Researcher: The target is a bacterial YbjN domain-containing protein, and the binder is an antibody Fv, a heavy-chain and a light-chain variable domain. Residues are numbered sequentially along each chain.
Target sequence: MDSVRAQFEQLIDGSASEHNWVREEGHLVVSLPQGRRQQVDVEYFDHDGLPMVRFHTRIGSTRQIRSERLVFALELNWTLPHGAMAVHAETLAIVETMALAGARPEKVASVVVFLAEMADRYEKSFFGQDDY
Starting heavy-chain and light-chain sequences: VH: EVQLQESGPSLVKPSQTLSLTCSVTGDSVTSGEWSWIRKFPGNKLEYMGYIDDRDKIVYHPSLKSRISITRDTSKNQYYLQLNSVTTEDTATYYCARGSGEYWGQGTSVTVSS VL: DIVLTQSPATLSVTPGDSVSLSCRASQSVYIPLHWYQQKSHESPRLLIKYAILRASGIPSRFSGSGSGTDFTLSINSVETEDFGMYFCQQDEKLPWTFGGGTKLEIK

This is the structural model for those sequences.
């Protein structure tokens, strides 16, 4: 358990160094084009004895998103190569889980970057016009 | 299958209030997003506004001072009121659900003395 | 306001031709760009939602593409039932606006 997590933490440190992510407690700050940044949260959990990680990135409050766009988020999930949009605690987020054992650096990097890019894109789309 | 049908006057005098009803079958007006769109002579479409399942109401900014969209859940209907109409409000009015998956047949309204 | 400019205004084709209809936005529209068809004496019909997703029941000969300011509706092998008006619409920013339309007519 601790050994598998320690190895995964080293993988994350290596990926953050290689891709110039800022690593902070419980999350990664991913740099995007035009000076934009996104926070990707890293949450560890156990599933029936299997050590897991959940990457997730906040898109926005469900109270401020049109109901039709929440349905669209579910429809869009069918087309995504990584992750899924989900609602938790009145927050729309894009989420990916994976096992810690056997995780590869290139897979982790592709997931983290994809989540950051998609959250940034959808944050603009879902909130840009519904000013209150 | 969801069906929408507009009803109301075909002729309204300037300065009066235009009132239209959209009758809905096959779904509840408390579920989803319910909108009004109008088409002017010359094929120009205008999205007027909507009411959604959380009672959020959004209006076209130029209409905000004179438009009202409401619903009656017991009749499964929703309504358009447009105050102080002018001849420029002459159009075909449509009710629609969501992103326009379902539209009413449209009702032609003329504003004339 | 986001102005949607559709071109061409009229497109004359023979059934079986493949065509592309353009919608250009005056400002970026990331996802919420939709396409509608309206035939004579009918209500509008949703074809494509969110630039790329075919609405339920829409034949596969219809497809949408583009992002940002440039969007395209493509019809592969036009059928006689496809003639009519086509509108794009954005709901990125208020006021939500429609394009001026493209008339698809038989040559």
């Amino acid at each position: 358990m601790d050994s598998v997590r320690a190895q995964f933490e080293q993988l994350i440190d290596g990926s953050a160094s290689e891709h110039n992510w800022v690593r902070e407690e419980g999350h990664l700050v991913v740099s995007l084009p035009q000076g934009r940044r996104q926070q990707v949260d890293v949450e560890y959990f156990d599933h029936d004895g299997l050590p897991m990680v959940r990457f997730h990135t906040r898109i926005g409050s469900t109270r401020q998103i049109r109901s039709e766009r929440l349905v669209f988020a579910l429809e869009l999930n069918w087309t995504l190569p990584h992750g899924a949009m989900a609602v938790h605690a009145e927050t729309l987020a894009i989420v990916e889980t994976m096992a810690l054992a056997g995780a590869r650096p290139e897979k982790v990097a592709s997931v983290v970057v994809f989540l950051a890019e998609m959250a940034d894109r959808y944050e603009k789309s879902f909130f840009g016009q519904d000013d209150y | 299958e969801v069906q929408l049908q507009e009803s109301g006057p075909s002729l309204v005098k300037p300065s009066q209030t235009l009132s239209l009803t959209c009758s809905v079958t096959g779904d509840s007006v408390t579920s989803g997003e319910w909108s009004w769109i109008r088409k002017f002579p010359g094929n120009k479409l205008e999205y007027m506004g909507y009411i959604d399942d959380r009672d959020k109401i959004v209006y076209h900014p130029s209409l905000k001072s004179r438009i009202s969209i409401t619903r009656d859940t017991s009749k499964n209907q929703y309504y358009l009121q447009l105050n102080s109409v002018t001849t420029e409000d002459t159009a075909t009015y449509y009710c629609a659900r969501g992103s326009g998956e379902y539209w009413g047949q449209g009702t032609s309204v003329t504003v004339s003395s | 306001d986001i102005v949607l400019t559709q071109s061409p205004a009229t497109l004359s084709v023979t059934p079986g031709d493949s065509v592309s209809l353009s919608c250009r936005a005056s400002q970026s529209v990331y996802i919420p760009l939709h396409w509608y068809q309206q035939k004579s004496h009918e209500s509008p019909r949703l074809l494509i939602k969110y630039a790329i997703l075919r609405a339920s029941g829409i034949p596969s000969r219809f497809s949408g593409s583009g992002s940002g300011t440039d969007f395209t509706l493509s019809i592969n092998s036009v059928e006689t039932e496809d003639f009519g008006m086509y509108f794009c619409q954005q709901d990125e920013k208020l006021p939500w606006t429609f394009g001026g339309g493209t008339k698809l007519e038989i040559k």
How does the starting design sit?

Modeller: Everything I say about structure or binding here is a computed prediction; nothing is measured. In the model, both chains cover a mostly helical face of the target plus its C-terminal tail. Heavy-chain E33 pairs with target R66, heavy-chain D53 and R54 bond to the loop and helix start around target S67, and heavy-chain K56 pairs with target D130. Light-chain I31, Y50 and L53 rest on target F72, light-chain K49 pairs with target E75, and light-chain D91 pairs with target R66 and R69. This is the first parent.

Researcher: Heavy-chain G32, in CDR-H1, has no steady target contact. Is heavy-chain G32R an upgrade over the parent for predicted binding?

Modeller: No, it's a sideways move, so the parent stays. The modelled R32 forms a salt bridge with target E68 and leans on target V71. The opposite charges suit each other, but the gain probably offsets little more than its own cost.

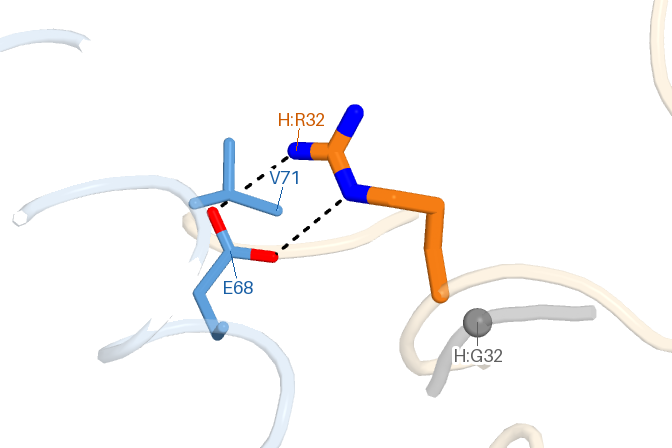
Close-up of heavy-chain G32R with target E68 and V71; the old side chain is gray, the new one orange and the target blue. The close-ups each come from a single predicted structure, whose polar contacts are dashed; the text follows the consensus of the predictions, so the two can differ.

Researcher: Next, two CDR-L3 substitutions together, light-chain E92Y/K93G. E92 reaches target Q129 only through a backbone hydrogen bond, and K93 lies against the same residue. Tighter or looser predicted binding?

Modeller: Tighter, by a large margin, and this mutant becomes the parent. Y92 keeps a backbone pairing with target Q129 and now covers target G128 and Q129 with its ring, while G93 makes only marginal contact. The likely benefit is the tyrosine's broad aromatic surface, though the pair doesn't separate the two substitutions.

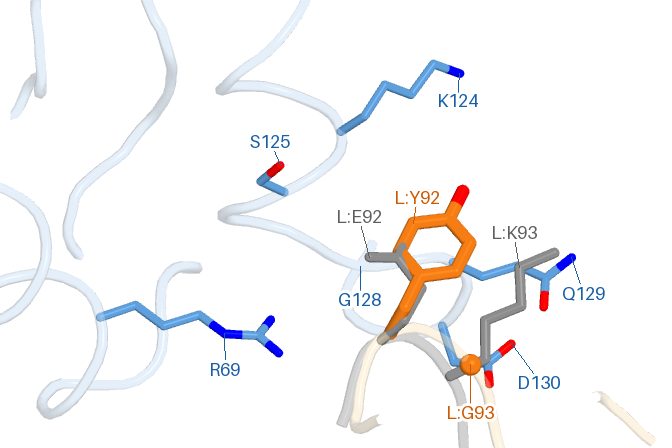
Close-up of light-chain E92Y/K93G with target R69, K124, S125, G128, Q129 and D130.

Researcher: Now one substitution per chain: heavy-chain S99N with light-chain Y50R. In the parent, heavy-chain S99 hydrogen-bonds to target E68. Light-chain Y50, in CDR-L2, also bonds to target E68 and lies against target R69 and F72. Is this a favourable change for predicted binding?

Modeller: No, unfavourable, and strongly so; the parent stays. The model can't place the mutant reliably, so there are no new contacts to read. An arginine beside target R69 could bring charge repulsion, but S99N changes at the same time, so blame can't be assigned.

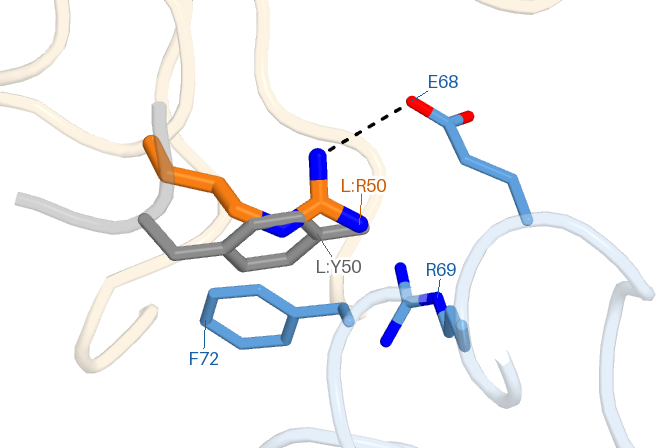
Close-up of light-chain Y50R with target E68, R69 and F72.

Researcher: Light-chain L53, also in CDR-L2, packs against target F72. Does light-chain L53H make the binder stick better in the prediction?

Modeller: No, predicted binding stays roughly where it was, and the parent is kept. H53 still rests on target F72. Nearby, light-chain I31 trades target F72 for R121, and heavy-chain R54 loses a bond to the backbone of target R63. Histidine's ring can probably stand in for leucine against an aromatic neighbour.

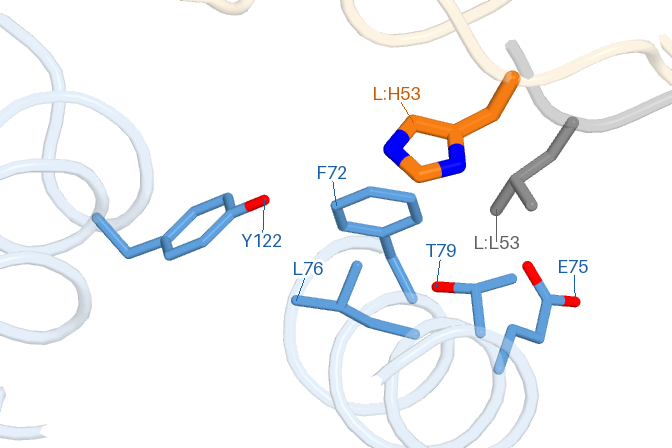
Close-up of light-chain L53H with target F72, E75, L76, T79 and Y122.

Researcher: What verdict do the predictions give light-chain Y50R alone? The parent's Y50 still bonds to target E68 and covers target R69 and F72.

Modeller: Unfavourable; predicted binding drops sharply, and the parent stays. Again the mutant has no dependable pose. This substitution is damaging by itself, whatever S99N contributed earlier. Arginine lacks tyrosine's aromatic ring and brings a positive charge close to target R69, which is the probable problem.

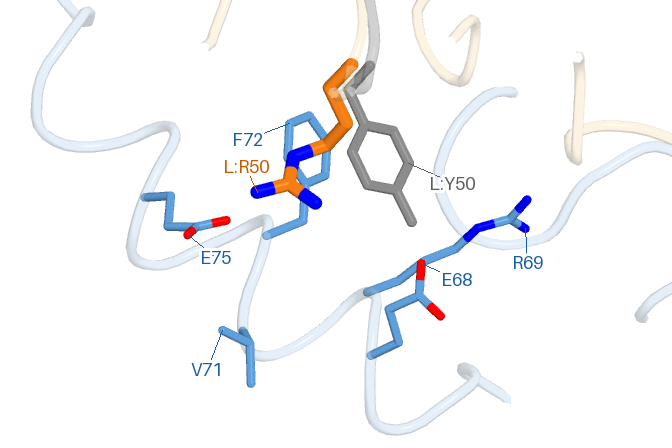
Close-up of light-chain Y50R, laid onto the parent's pose, with target E68, R69, V71, F72 and E75.

Researcher: Two light-chain substitutions now, Y30E/L94D. Y30, in CDR-L1, packs on target K124. L94, in CDR-L3, packs on target D130 and hydrogen-bonds to it through its backbone. What is the predicted consequence for target engagement?

Modeller: Probably weaker engagement, so the parent stays. E30 still sits against target K124, and D94 still touches target D130 but without the backbone bond. Heavy-chain S99 also loses its bonds to target E68. An acid facing target D130 is a plausible liability, whereas one near K124 should be easier to accept; the pair doesn't prove either.

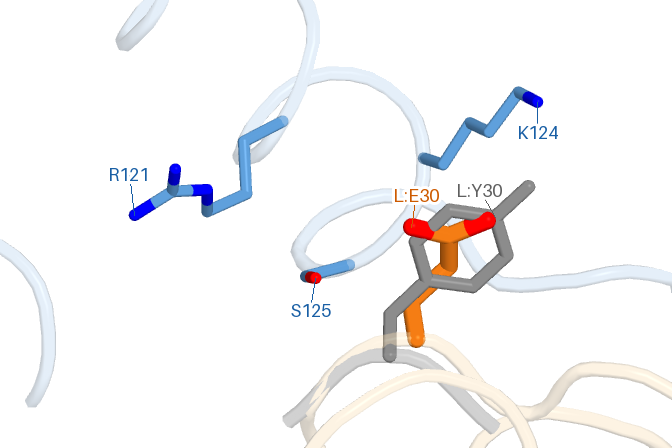
Close-up of light-chain Y30E with target R121, K124 and S125.

Researcher: Light-chain P32, in CDR-L1, merely packs on target S125. Is light-chain P32N an upgrade over the parent in predicted binding?

Modeller: Yes, it's an upgrade, and the mutant becomes the parent. N32 keeps the packing and adds hydrogen bonds to both the side chain and the backbone of target S125. Some contacts go elsewhere, including light-chain Y50 on target R69. Asparagine's polar amide probably suits this serine better than proline, whose side chain can't hydrogen-bond.

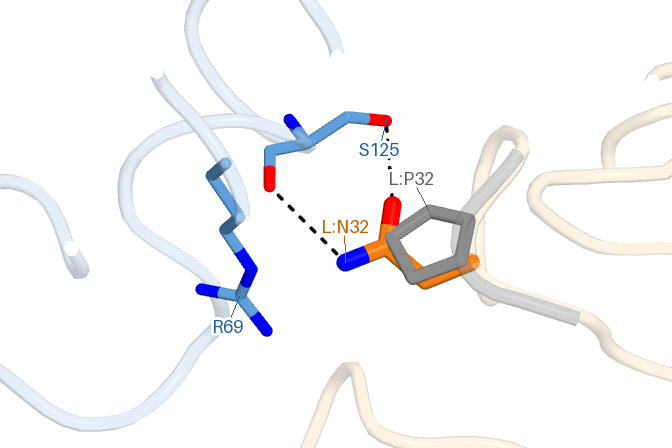
Close-up of light-chain P32N with target R69 and S125.

Researcher: Heavy-chain G32R returns, joined by G98Y in CDR-H3. Neither glycine has a steady target contact. Tighter or looser predicted binding with heavy-chain G32R/G98Y?

Modeller: Looser, and the parent stays. Y98 reaches target E68, but R32 finds no steady partner this time. Light-chain L94 loses its backbone bond to target D130. Those contacts don't fully explain the drop; two bulky side chains replacing glycines may simply be hard to accommodate together.

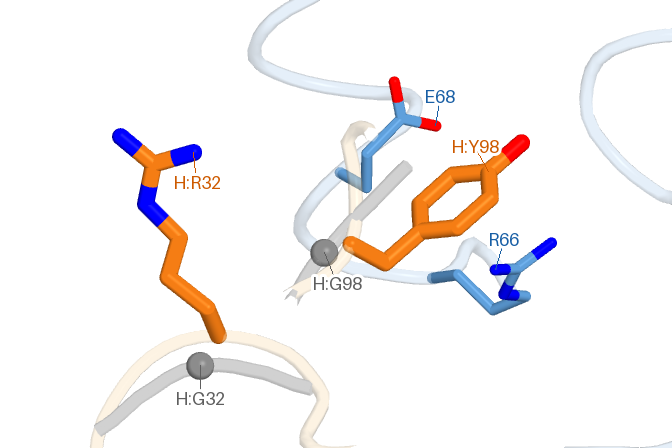
Close-up of heavy-chain G32R/G98Y with target R66 and E68.

Researcher: Light-chain L94 packs on target D130 and bonds to it through its backbone. Is light-chain L94E alone a favourable change for predicted binding?

Modeller: No, unfavourable by a wide margin; the parent stays. E94 still lies against target D130, but the backbone bond is gone and two negative charges now face each other. Light-chain D91 also loses its salt bridge with target R69. Charge repulsion is the likely reason.

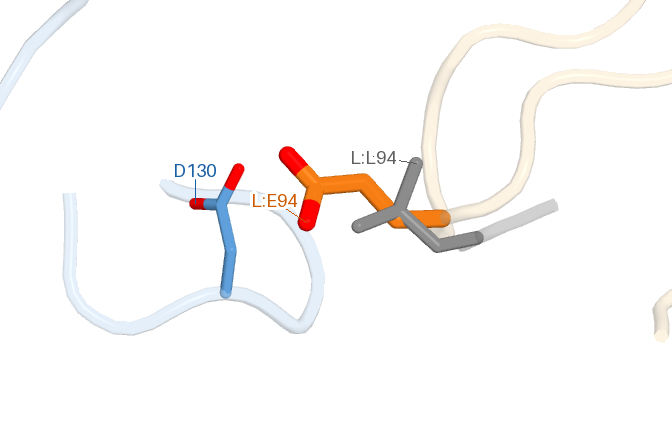
Close-up of light-chain L94E with target D130.

Researcher: And heavy-chain G98Y without its earlier partner? G98 has no steady contact in the parent. Does it make the binder stick better, as predicted?

Modeller: No, predicted binding stays about level, and the parent is kept. Y98 packs on target E68, as it does in the double mutant. A tyrosine against a lone acid probably adds too little to matter.

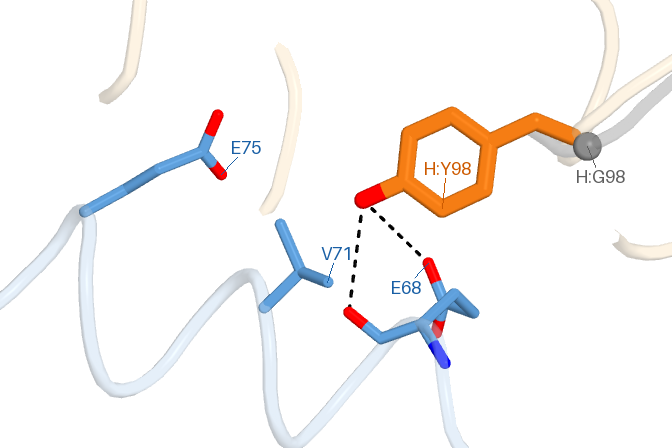
Close-up of heavy-chain G98Y with target E68, V71 and E75.

Researcher: Light-chain I52, in CDR-L2, has no steady target contact. What verdict do the predictions give light-chain I52K?

Modeller: Unfavourable; predicted binding goes down, and the parent stays. K52 finds no steady contact either. The visible losses are in the other chain, where heavy-chain D52 and R54 both let go of target Y132. The contacts don't show how a light-chain substitution would cause that.

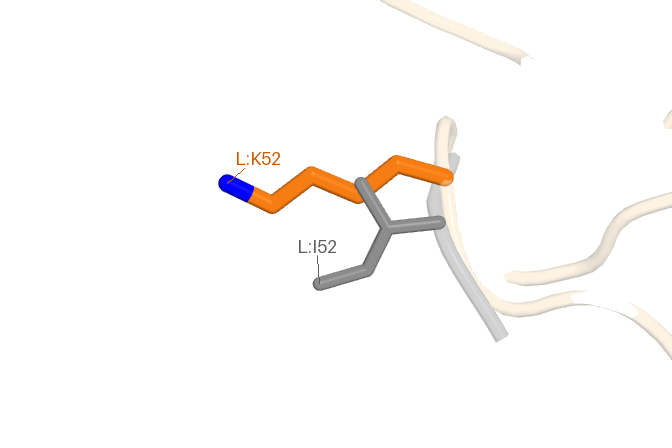
Close-up of light-chain I52K, with no target residue close enough to be drawn.

Researcher: Heavy-chain K56, in CDR-H2, lies along target Y132. What is the predicted consequence of heavy-chain K56F?

Modeller: Probably weaker engagement, and the parent stays. F56 only grazes target R63 and Y132, while heavy-chain D52 and R54 lose their contacts with target Y132. Phenylalanine also gives up lysine's positive charge near the acidic tail, which is likely part of the cost.

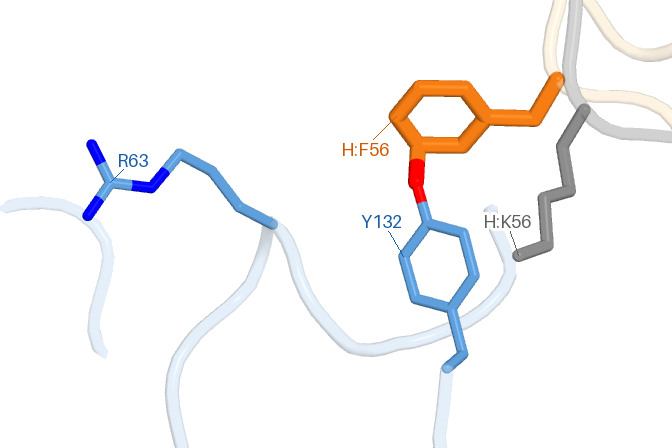
Close-up of heavy-chain K56F with target R63 and Y132.

Researcher: Three light-chain substitutions: I31P/N32S/Y92F. I31 packs on target F72, Y122 and S125, with a backbone bond to S125. N32 bonds to and packs on S125. Y92 covers target K124, G128 and Q129 and pairs with Q129 through the backbone. Is this an upgrade in predicted binding?

Modeller: No, it's a downgrade, and a large one; the parent stays. P31 loses target Y122 and the backbone bond, S32 bonds to target R69 instead of S125, and F92 drops K124 but keeps the rest. Heavy-chain D52, R54 and K56 all lose target Y132. Weaker polar contact with S125 probably contributes, but no single substitution can be blamed.

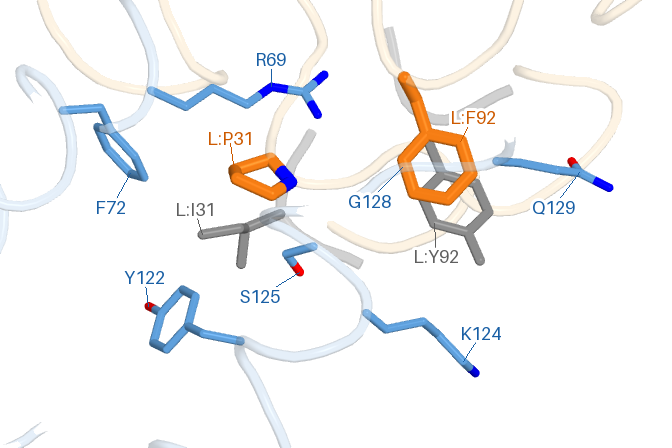
Close-up of light-chain I31P and Y92F with target R69, F72, Y122, K124, S125, G128 and Q129.

Researcher: Another light-chain trio, Y30E/I31V/W96F. Y30 packs on target K124, I31 holds target F72, Y122 and S125, and W96, in CDR-L3, packs on target R66. Tighter or looser predicted binding?

Modeller: Tighter, and this mutant becomes the parent. E30 packs on target K124 and S125, V31 keeps F72, Y122 and its backbone bond to S125, and F96 moves to target D130. There are losses too, including the salt bridge from light-chain D91 to target R69. E30's charge plausibly complements K124, but the credit can't be divided among the three.

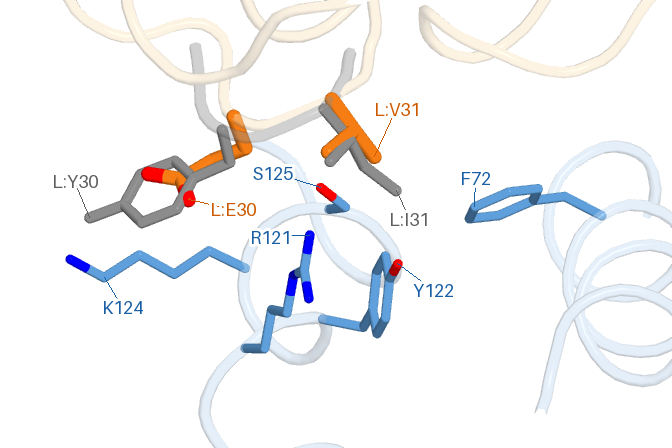
Close-up of light-chain Y30E and I31V with target F72, R121, Y122, K124 and S125.

Researcher: Next, heavy-chain G98R with light-chain Y50H/F96W. G98 makes only slight contact with target E68, Y50 packs on target R69 and F72, and F96 packs on target D130. Is this favourable for predicted binding?

Modeller: No, strongly unfavourable; the parent stays. No trustworthy placement emerges, so the new contacts are unknown. Losing light-chain Y50's larger aromatic side chain is a reasonable suspect, but the three substitutions aren't separated.

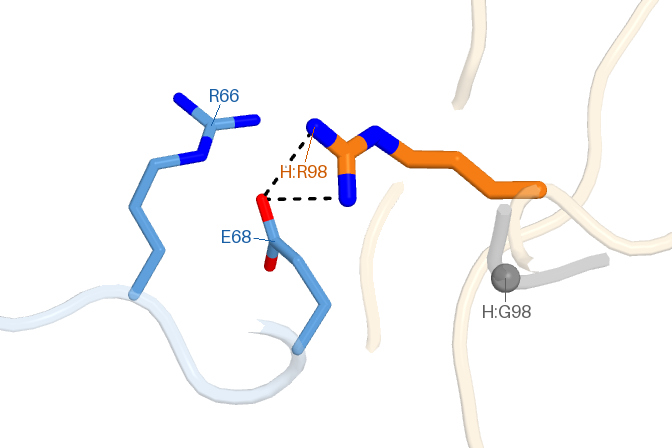
Close-up of heavy-chain G98R with target R66 and E68.

Researcher: Last, heavy-chain Y50N/S99T with light-chain N32K. Heavy-chain Y50 packs on target R66, S99 bonds to target E68, and light-chain N32 bonds to target S125. Does this mutant stick better in the prediction?

Modeller: No, predicted binding gets much worse, and the parent stays. Once more there is no reliable pose. Light-chain K32 would put a positive charge near target R69 and K124, a possible cause, but the other two substitutions remain equally open.

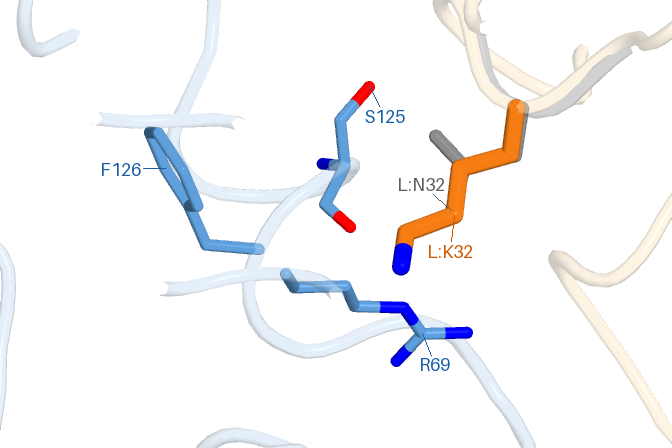
Close-up of light-chain N32K, laid onto the parent's pose, with target R69, S125 and F126.

Researcher: Which design finishes as the overall best?

Modeller: The parent carrying light-chain Y30E/I31V/P32N/E92Y/K93G/W96F, with the heavy chain unchanged. It is predicted to bind far better than the starting design, and its modelled interface is well defined.
Final heavy-chain and light-chain sequences: VH: EVQLQESGPSLVKPSQTLSLTCSVTGDSVTSGEWSWIRKFPGNKLEYMGYIDDRDKIVYHPSLKSRISITRDTSKNQYYLQLNSVTTEDTATYYCARGSGEYWGQGTSVTVSS VL: DIVLTQSPATLSVTPGDSVSLSCRASQSVEVNLHWYQQKSHESPRLLIKYAILRASGIPSRFSGSGSGTDFTLSINSVETEDFGMYFCQQDYGLPFTFGGGTKLEIK

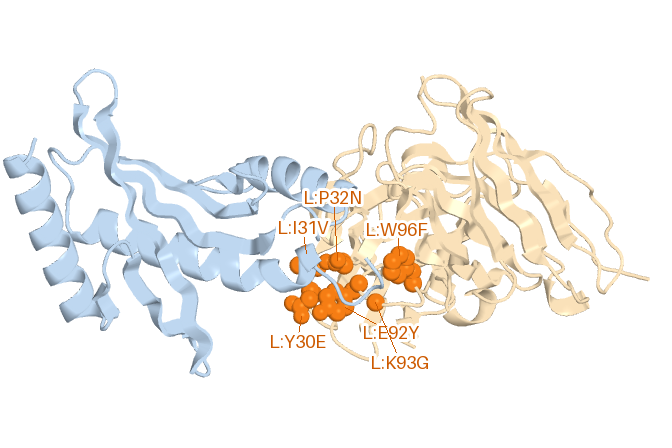
The whole final complex, target pale blue and binder pale orange, with side chains that differ from the start shown as orange spheres.

Researcher: So what does this target want from a binder?

Modeller: The predictions favor matching a surface where charged, polar and aromatic patches sit side by side. At light-chain 50, they favor tyrosine over target R69 and F72; arginine is damaging by itself, and histidine appears only in a failed combination. At light-chain 32, asparagine suits target S125 better than proline, while serine and lysine are seen only in losing groups. At light-chain 92, tyrosine over target G128 and Q129 looks valuable, though it arrived together with G93.

Near target D130, light-chain 94 should stay uncharged and greasy: glutamate there is harmful alone, and aspartate appears in a losing pair. Heavy-chain 56 favors lysine over phenylalanine beside the acidic tail. Light-chain 30 accepts glutamate next to target K124, but its own contribution is unresolved. Light-chain 53 tolerates leucine or histidine against target F72.

The modelled charge pairs are worth preserving: heavy-chain E33 and light-chain D91 with target R66, and light-chain K49 with target E75. They are untested here by direct substitution. Avoid filling heavy-chain G32 and G98 together, since each is neutral alone in the parent where it was tried but the pair is worse. Leave light-chain I52 alone as well: lysine there is predicted to hurt even without touching the target.